# Side-chain replacements in a minibinder against carbon monoxide dehydrogenase

Target sequence: MKFVGHYRITAPRLAVWEALNDTEVLKACIPGCDRIEWVDSENLEASITVNLGIMKPTFKGDLALSNVEPARAYTLSGGGRGGLLGLARGAADIELQDWGLANEACILTFEAHGEVSGSIEKLGSKLVGKSAQGVIDRFFDRFAAQIDAQAIPVDTEDTAEPEHN

Starting binder sequence: NNNGYPFGLPHMAVKAVYQLGAAYKELKKSDYSEEEKAEVERNIREVLAEEYPDTLRDLGFDSVEDYLDSL

The predicted pose of the binder on its target:
């Protein structure tokens, strides 16, 4: 199974790359997130702690980077335990390409690969397809806002395969 | 190395909403006092409304009560 998104981000490629590696920027993109840290050069740990009064549950996520090409691409992978989205495992490839005559913007290509559990029936249709796209779109809206930019979703037809810069 | 599709980090908010729903369901079956249940239930509603309104909308729910009623 594969899902692909393209965003024109109105910031230079290097600025976008630096923001993708800035844990404070990433933290601001995740509702309720109170911690994201590099636990070593290739691994992130993120958490959300919720105060319910007599109980304060913590939800954690682990992410690994691989295939890193500085300022251009990486693969982000991680585990979802009993995931609500129905994926048993997955990874996302992120690529950045300059856009515009002065490289004032860039195209961020997001491509997710994963195996979907054959049984998603317990979750119904609300978590399949369109719901996943909306969650990703909102993440990148917040991301771009952190660096005073916009993330404009683009269709493959609108982006024209090669960037002329 | 499995993380919720499609991009781990966005999935954390969805996971939080799911776990709050699970906590809501388990609270109803618990041995906590009615006063403790009311406090936790109120706090669940507040967190969903204040931190996760956009996540709930992205998941297709019109409101916190729409979500909790679906459980």
């Amino acid at each position: 199974m594969k899902f692909v998104g393209h965003y024109r981000i109105t910031a230079p490629r290097l600025a976008v790359w630096e923001a993708l590696n800035d844990t404070e920027v990433l933290k601001a993109c995740i509702p309720g997130c109170d911690r994201i840290e590099w636990v070593d050069s290739e691994n992130l740990e993120a958490s959300i702690t919720v105060n319910l009064g007599i109980m304060k549950p913590t939800f954690k996520g682990d992410l690994a980077l691989s295939n890193v090409e500085p300022a251009r691409a990486y693969t982000l992978s991680g585990g979802g335990r009993g995931g609500l989205l129905g994926l048993a495992r997955g990874a996302a490839d992120i690529e950045l390409q300059d856009w515009g005559l002065a490289n004032e913007a860039c195209i961020l290509t997001f491509e997710a690969h994963g195996e979907v559990s054959g049984s998603i029936e317990k979750l119904g249709s609300k978590l399949v397809g369109k719901s996943a796209q909306g969650v990703i779109d909102r993440f990148f809206d917040r991301f771009a806002a952190q660096i005073d930019a916009q993330a404009i979703p683009v269709d493959t037809e609108d982006t024209a395969e090669p960037e002329h810069n | 190395n499995n993380n919720g599709y499609p991009f781990g980090l966005p999935h954390m908010a969805v996971k939080a909403v799911y776990q709050l729903g699970a906590a809501y369901k388990e609270l109803k079956k618990s041995d906590y006092s009615e006063e403790e249940k009311a406090e936790v239930e109120r706090n669940i509603r507040e967190v969903l409304a204040e931190e996760y309104p956009d996540t709930l909308r992205d998941l297709g729910f019109d409101s916190v009560e729409d979500y909790l009623d679906s459980l």

The target was carbon monoxide dehydrogenase from Alphaproteobacteria, or possibly one domain of it, and the binder had 71 residues. Every structure and binding effect described here was computed rather than measured. Target residues are always labelled as such, and all others belong to the binder.

The site was largely hydrophobic. From a binder loop, L9 and P10 reached target F139, while the first helix lay against strands bearing target I48 and F59. The second helix ran past the target loops around L52 and P31 and ended beside target R138, a positively charged helix residue.

## N to D at position 2

Replacing N2 with D left computed binding about the same. In the opening loop, N2 had only brushed target G78, G79 and R89, and D2 found no lasting partner as the binder shifted. The starting design was kept.

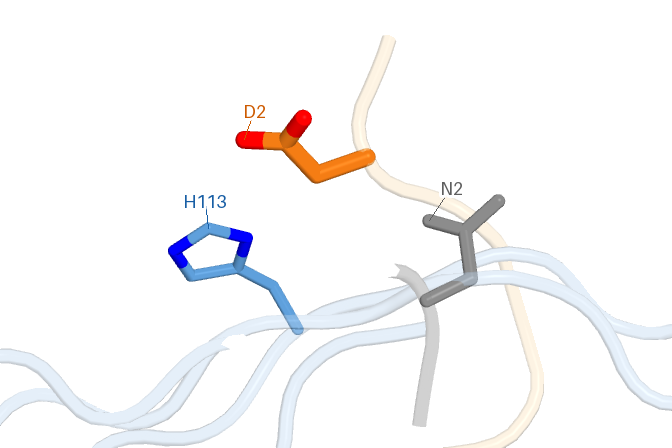
N to D at position 2 near target H113, with the old side chain gray, the new one orange and target residues blue. These views use one predicted model apiece and draw its polar contacts as dashes; the discussion ignores those that don't recur across predictions.

## E to A at position 36 and R to Y at position 57

The predicted effect of A36 with Y57 was neutral. In the second helix, alanine gave up most of the contact E36 had made with target I54. Tyrosine removed a positive charge beside target R138 but hardly reached that residue. Both changes may have been minor, or they may have cancelled.

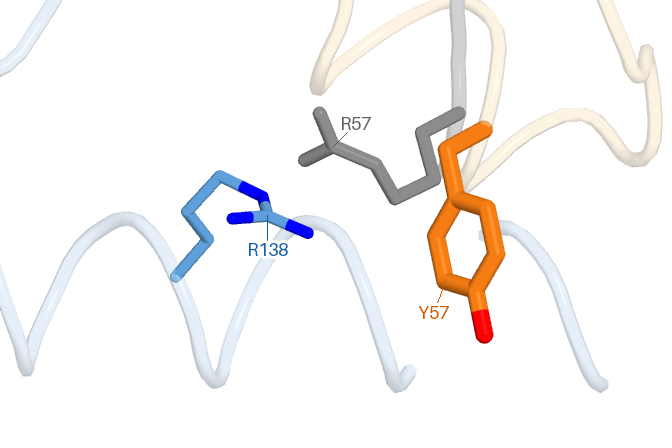
R to Y at position 57, beside target R138.

## M to K at position 12

Lysine at position 12 was expected to hurt binding badly. From the first helix, M12 had rested against target A46, S47, I48, K60 and G61, whereas the mutant could not be placed reliably. Lysine is similarly long and flexible, so the likely problem was burying its charge against a nonpolar surface.

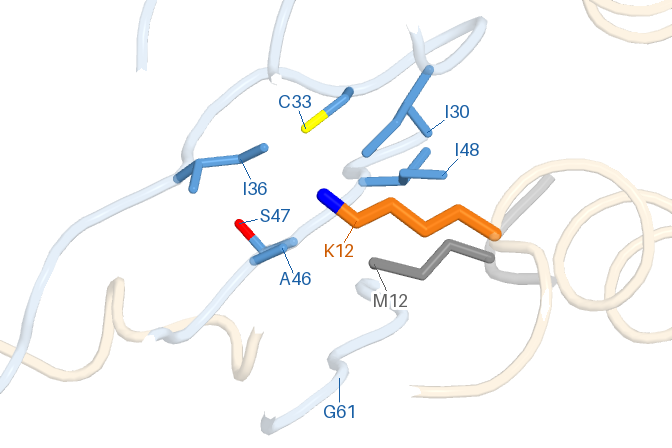
M to K at position 12, among target I30, A46, S47 and I48.

## Y to P at position 5 and Y to I at position 18

Exchanging these tyrosines for P5 and I18 made little difference to computed binding. Y5 in the loop had grazed target H113, and Y18 in the first helix had grazed target L84. The binder shifted, but the new residues made equally faint contacts, suggesting that neither ring contributed much at this stage.

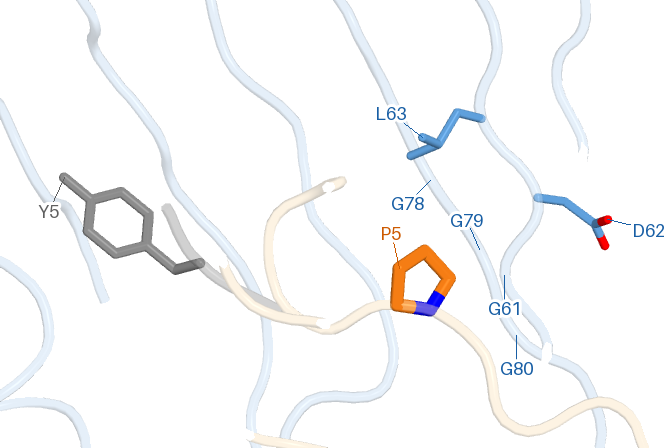
Y to P at position 5, near target G61 to L63 and G78 to G80.

## Y to F at position 52 and F to Y at position 61

The mutant with F52 and Y61 was less likely to bind, by the model. In the second helix, Y52 had lain against target P31 and hydrogen-bonded to its backbone, while loop residue F61 had no steady partner. Losing the tyrosine hydroxyl was a plausible cause, but the mutant's placement was uncertain and the replacements were not tested separately.

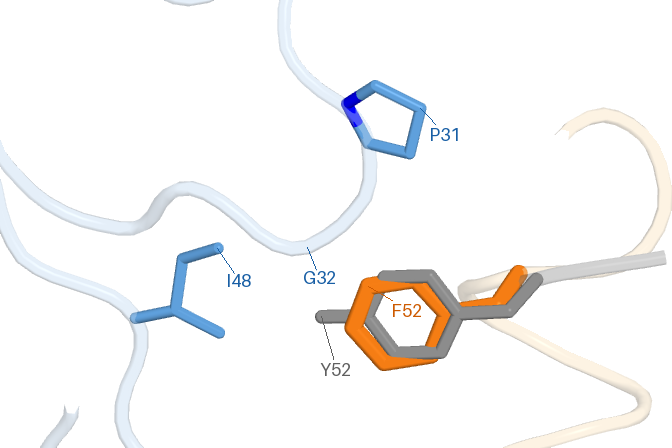
Y to F at position 52, with target P31, G32 and I48.

## N to D at position 43 and L to E at position 59

Computed binding went down sharply with D43 and E59, and no dependable complex emerged. N43 had hydrogen-bonded to the backbone of target L52, and L59, further along the second helix, had skimmed target S131. Aspartate lacks asparagine's hydrogen-bond donor, which may have mattered, although either new negative charge could also have been costly.

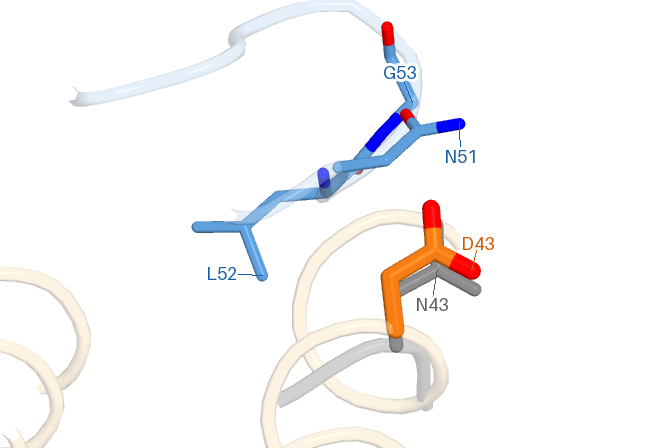
N to D at position 43, beside target N51, L52 and G53.

## E to V at position 51

Valine at position 51 was expected to help binding. E51, in the second helix, had scarcely reached target P31 and G32, whereas V51 settled against that proline. A small nonpolar side chain probably suited the ring better than a carboxylate did. The binder also shifted, bringing P10 against target I136 and H11 against target A132 and V135. This mutant became the best design so far.

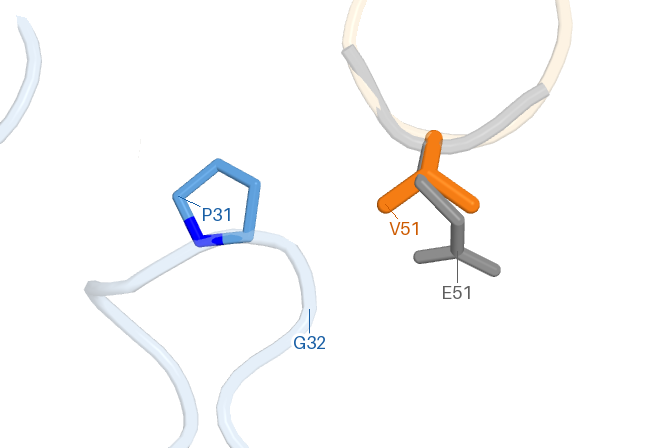
E to V at position 51, next to target P31 and G32.

## A to E at position 22 and L to F at position 59

Adding E22 and F59 to the V51 design left predicted binding essentially unchanged, and neither was kept. Position 22, in the first helix, had no steady contact in either form. Both leucine and phenylalanine at position 59 met target S131, a small polar residue that presumably offered little to a larger ring.

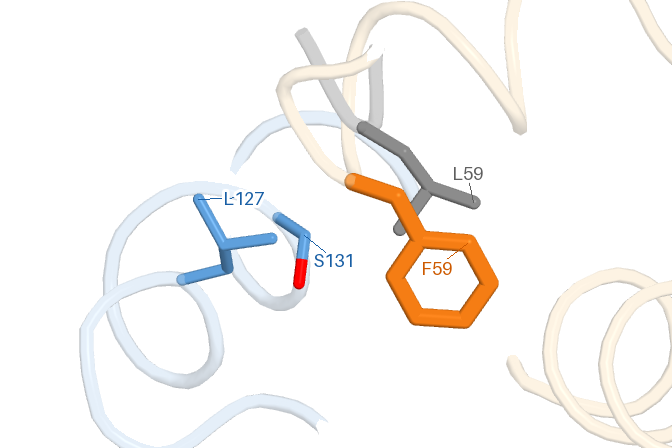
L to F at position 59, with target L127 and S131.

## P to T at position 6

The T6 mutant was about as likely to bind as the best design so far, by the model. The loop lost the contact between P6 and target F3, while the binder moved and Y32 gained one with target M55, possibly in compensation.

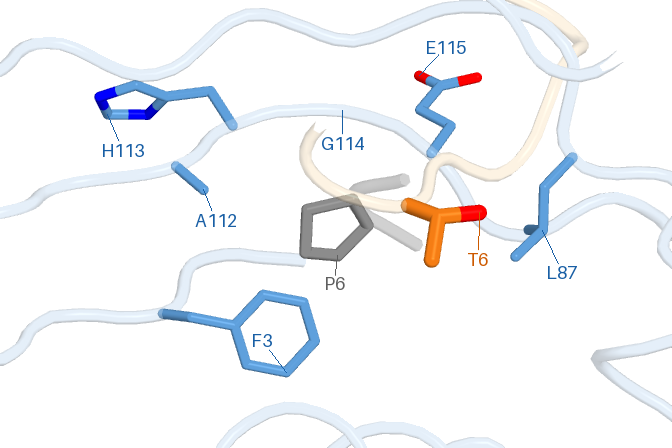
P to T at position 6, near target F3, L87 and A112 to E115.

## E to Y at position 36 and I to Y at position 44

Tyrosines at positions 36 and 44 had a strongly negative predicted effect. E36 and I44 had held the second helix against target I54 and L52, respectively, and the mutant had no trustworthy placement. The rings may have been too bulky for that target loop, though neither could be blamed individually.

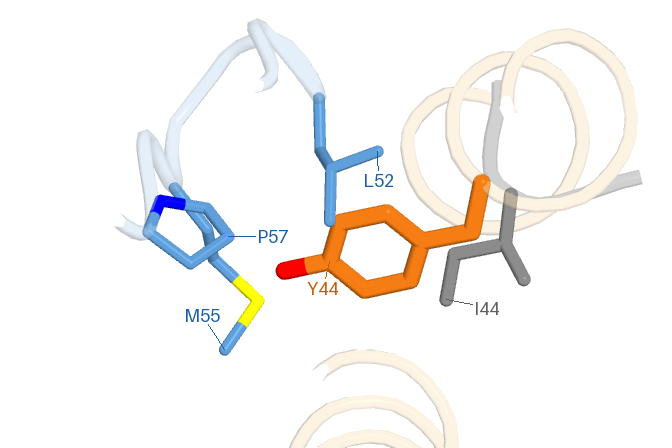
I to Y at position 44, with target L52, M55 and P57.

## V to S at position 47 and Y to N at position 52

With S47 and N52, the design was far less likely to bind, by the model. V47 had covered target V50, and Y52 had supplied packing and a hydrogen bond at target P31. Smaller polar residues probably stripped hydrophobic surface from the second helix, but the modelled complex was too uncertain to confirm this.

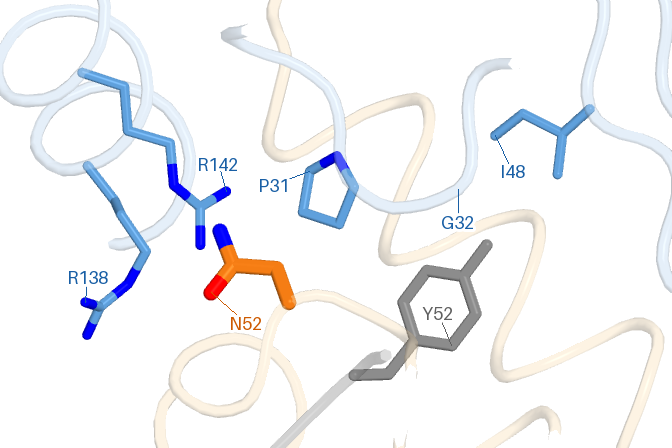
Y to N at position 52, near target P31, G32 and I48.

## L to I at position 20

Computed binding went up when isoleucine replaced L20. This first-helix position switched partners from target L52 in the loop to target V50 in the adjoining strand, while H11 lost contact with target V135. Isoleucine is the same size as leucine but branches nearer the backbone, so the gain probably came from shape. I20 joined V51 in the best design so far.

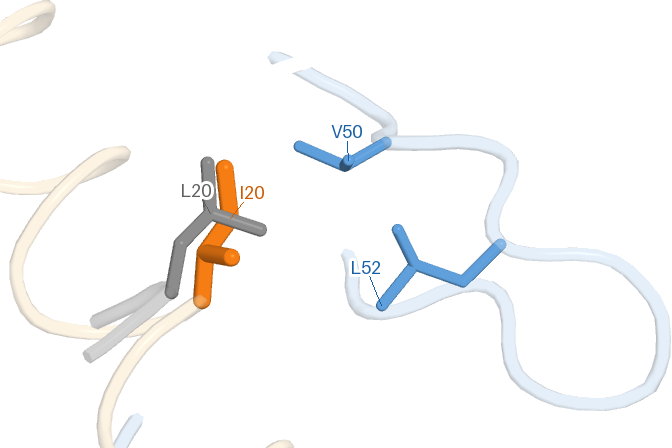
L to I at position 20, beside target V50 and L52.

## P to T at position 6, alongside I20

On the I20 design, T6 again had a neutral predicted effect and was dropped. P6 had now been touching target A112, and threonine held no stable contact. As the binder moved, P10 reached target F110 and K25 hydrogen-bonded to the backbone of target L123. Together, the T6 mutants suggested that this proline was dispensable.

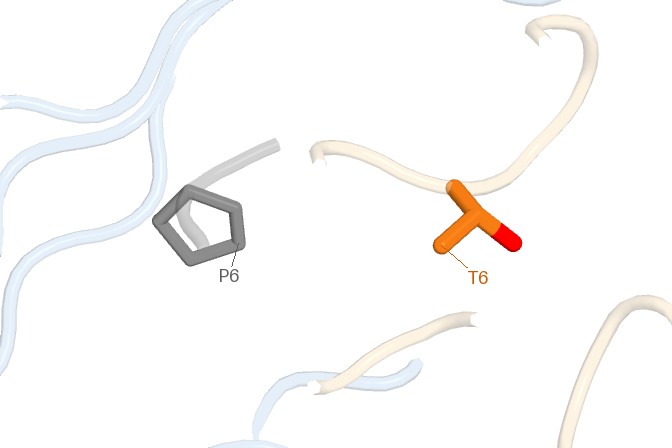
P to T at position 6, with no target residue close enough to be drawn.

## K to P at position 15

Proline at position 15 left computed binding about level and was not adopted. Early in the first helix, K15 had hydrogen-bonded to the backbone of target G86, whereas P15 leaned on target F59. The binder shifted, L9 traded target L26 and F139 for target L76, and P10 gained target F110 and F140. The gains and losses apparently balanced.

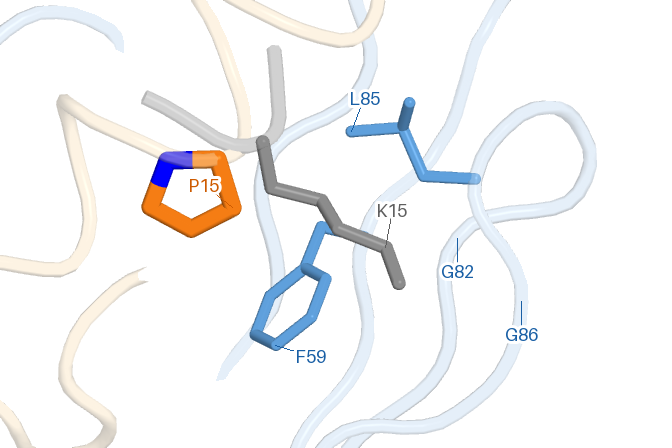
K to P at position 15, with target F59, G82, L85 and G86.

## Y to K at position 32 and D to P at position 54

K32 together with P54 was expected to hurt binding severely. Loop residue Y32 had covered target I54 and M55, but lysine reached only the former. P54 still touched target R138 but lacked the salt bridges D54 had formed with target R138 and R142. Lost charge pairing, reduced packing or proline strain in the second helix could each have contributed.

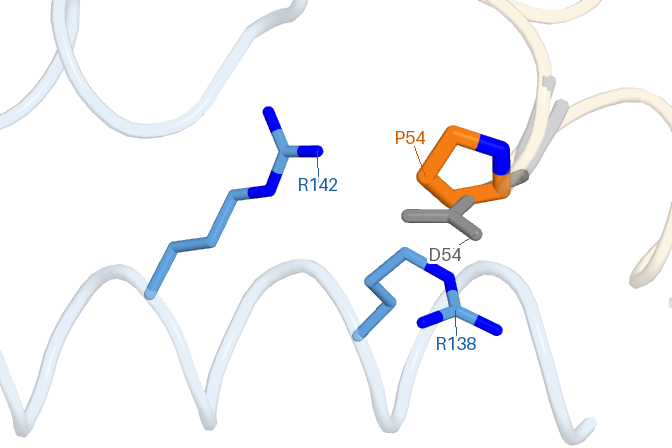
D to P at position 54, facing target R138 and R142.

## M to V at position 12

Computed binding went down with valine in place of M12. Methionine had spanned target I30, A46, S47, I48 and F59, whereas valine, in a shifted complex, kept only target I30 and I48. Taken with the lysine mutant, this suggested that the position needed both reach and nonpolar character.

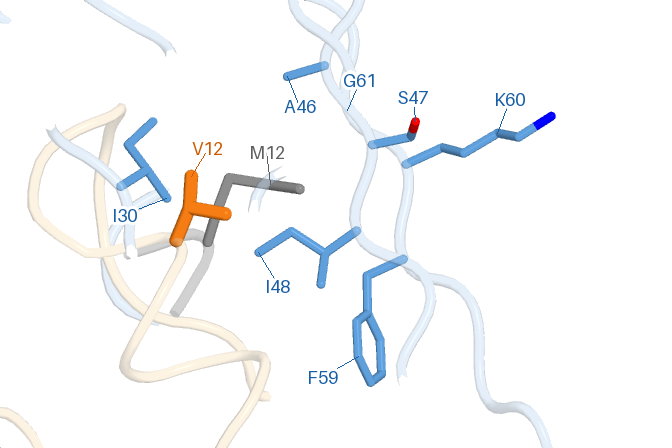
M to V at position 12, among target I30, A46, S47, I48 and F59.

## K to P at position 15 and L to Y at position 27

The predicted effect of P15 combined with Y27 was positive, and both were carried forward. P15 again gave up the hydrogen bond to target G86 and met target F59, with L9 moving to target L76 and P10 reaching target F110. At the other end of the first helix, Y27 only grazed target M55, where L27 had made firmer contact.

Because P15 alone had been neutral on the same design, Y27 appeared to make the difference, by itself or together with the proline. Its contacts did not explain why.

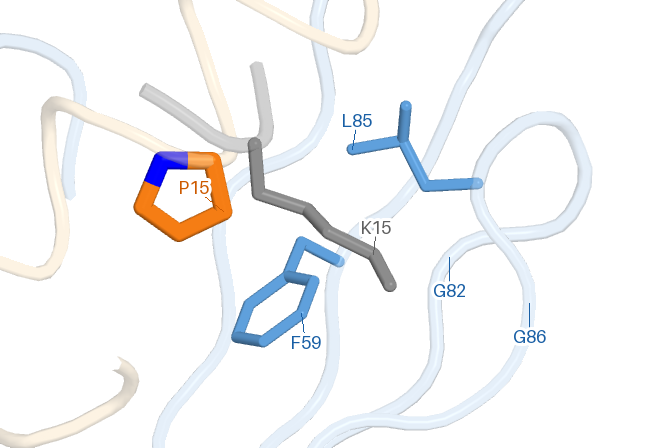
K to P at position 15 in the double mutant, with target F59, G82, L85 and G86.

## V to L at position 40

Leucine at position 40 made the design much less likely to bind, by the model. It retained valine's contacts with target L52 and M55 and added target I54. However, V47 slid from target V50 to target L52, P10 lost target F140, and Q19 lost its hydrogen bond to the backbone of target L84. The longer side chain may have wedged the second helix out of place, so that a local gain cost contacts elsewhere.

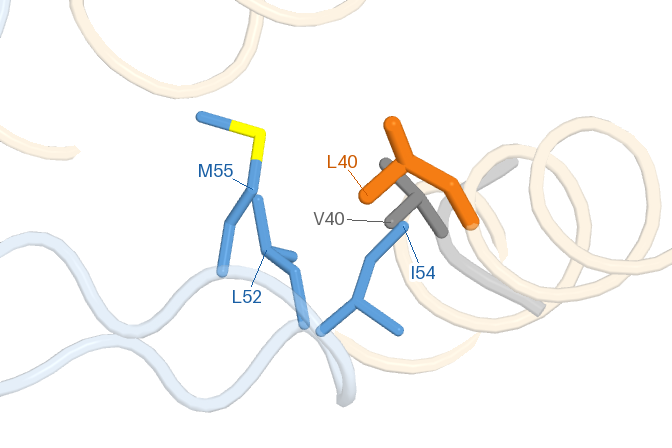
V to L at position 40, against target L52, I54 and M55.

## The final design and what the target wants

Best design overall: NNNGYPFGLPHMAVPAVYQIGAAYKEYKKSDYSEEEKAEVERNIREVLAEVYPDTLRDLGFDSVEDYLDSL

This design carried K to P at position 15, L to I at position 20, L to Y at position 27 and E to V at position 51. Its computed binding was far better than that of the starting design, and its interface was predicted with confidence.

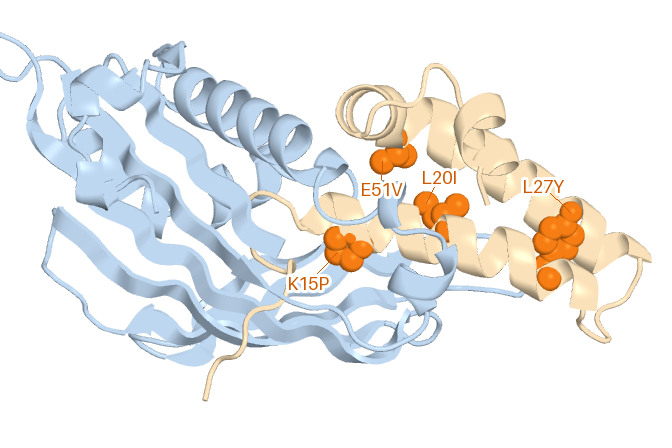
The final complex, with the target pale blue, the binder pale orange and the replaced side chains as orange spheres.

The predictions favored a hydrophobic center, with L9 against target I30, L63 and L76, P10 among target F110, F139 and F140, and a long, uncharged M12 across the strands. They preferred compact, branched side chains at position 20, against target V50, and at position 51, against target P31. P15 was favored when accompanied by Y27.

Along the second helix, the predictions favored keeping V40, I44 and V47 modest in size and nonpolar. They also supported keeping N43 and Y52 for hydrogen bonds to the target backbone, and an acidic D54 facing target R138 and R142. Except for V40, the evidence for these positions came from paired replacements.

By the model, the changes to avoid were charge or shortening at position 12, extra bulk against the target loop from L52 to M55, and combinations that removed those hydrogen bonds or salt bridges.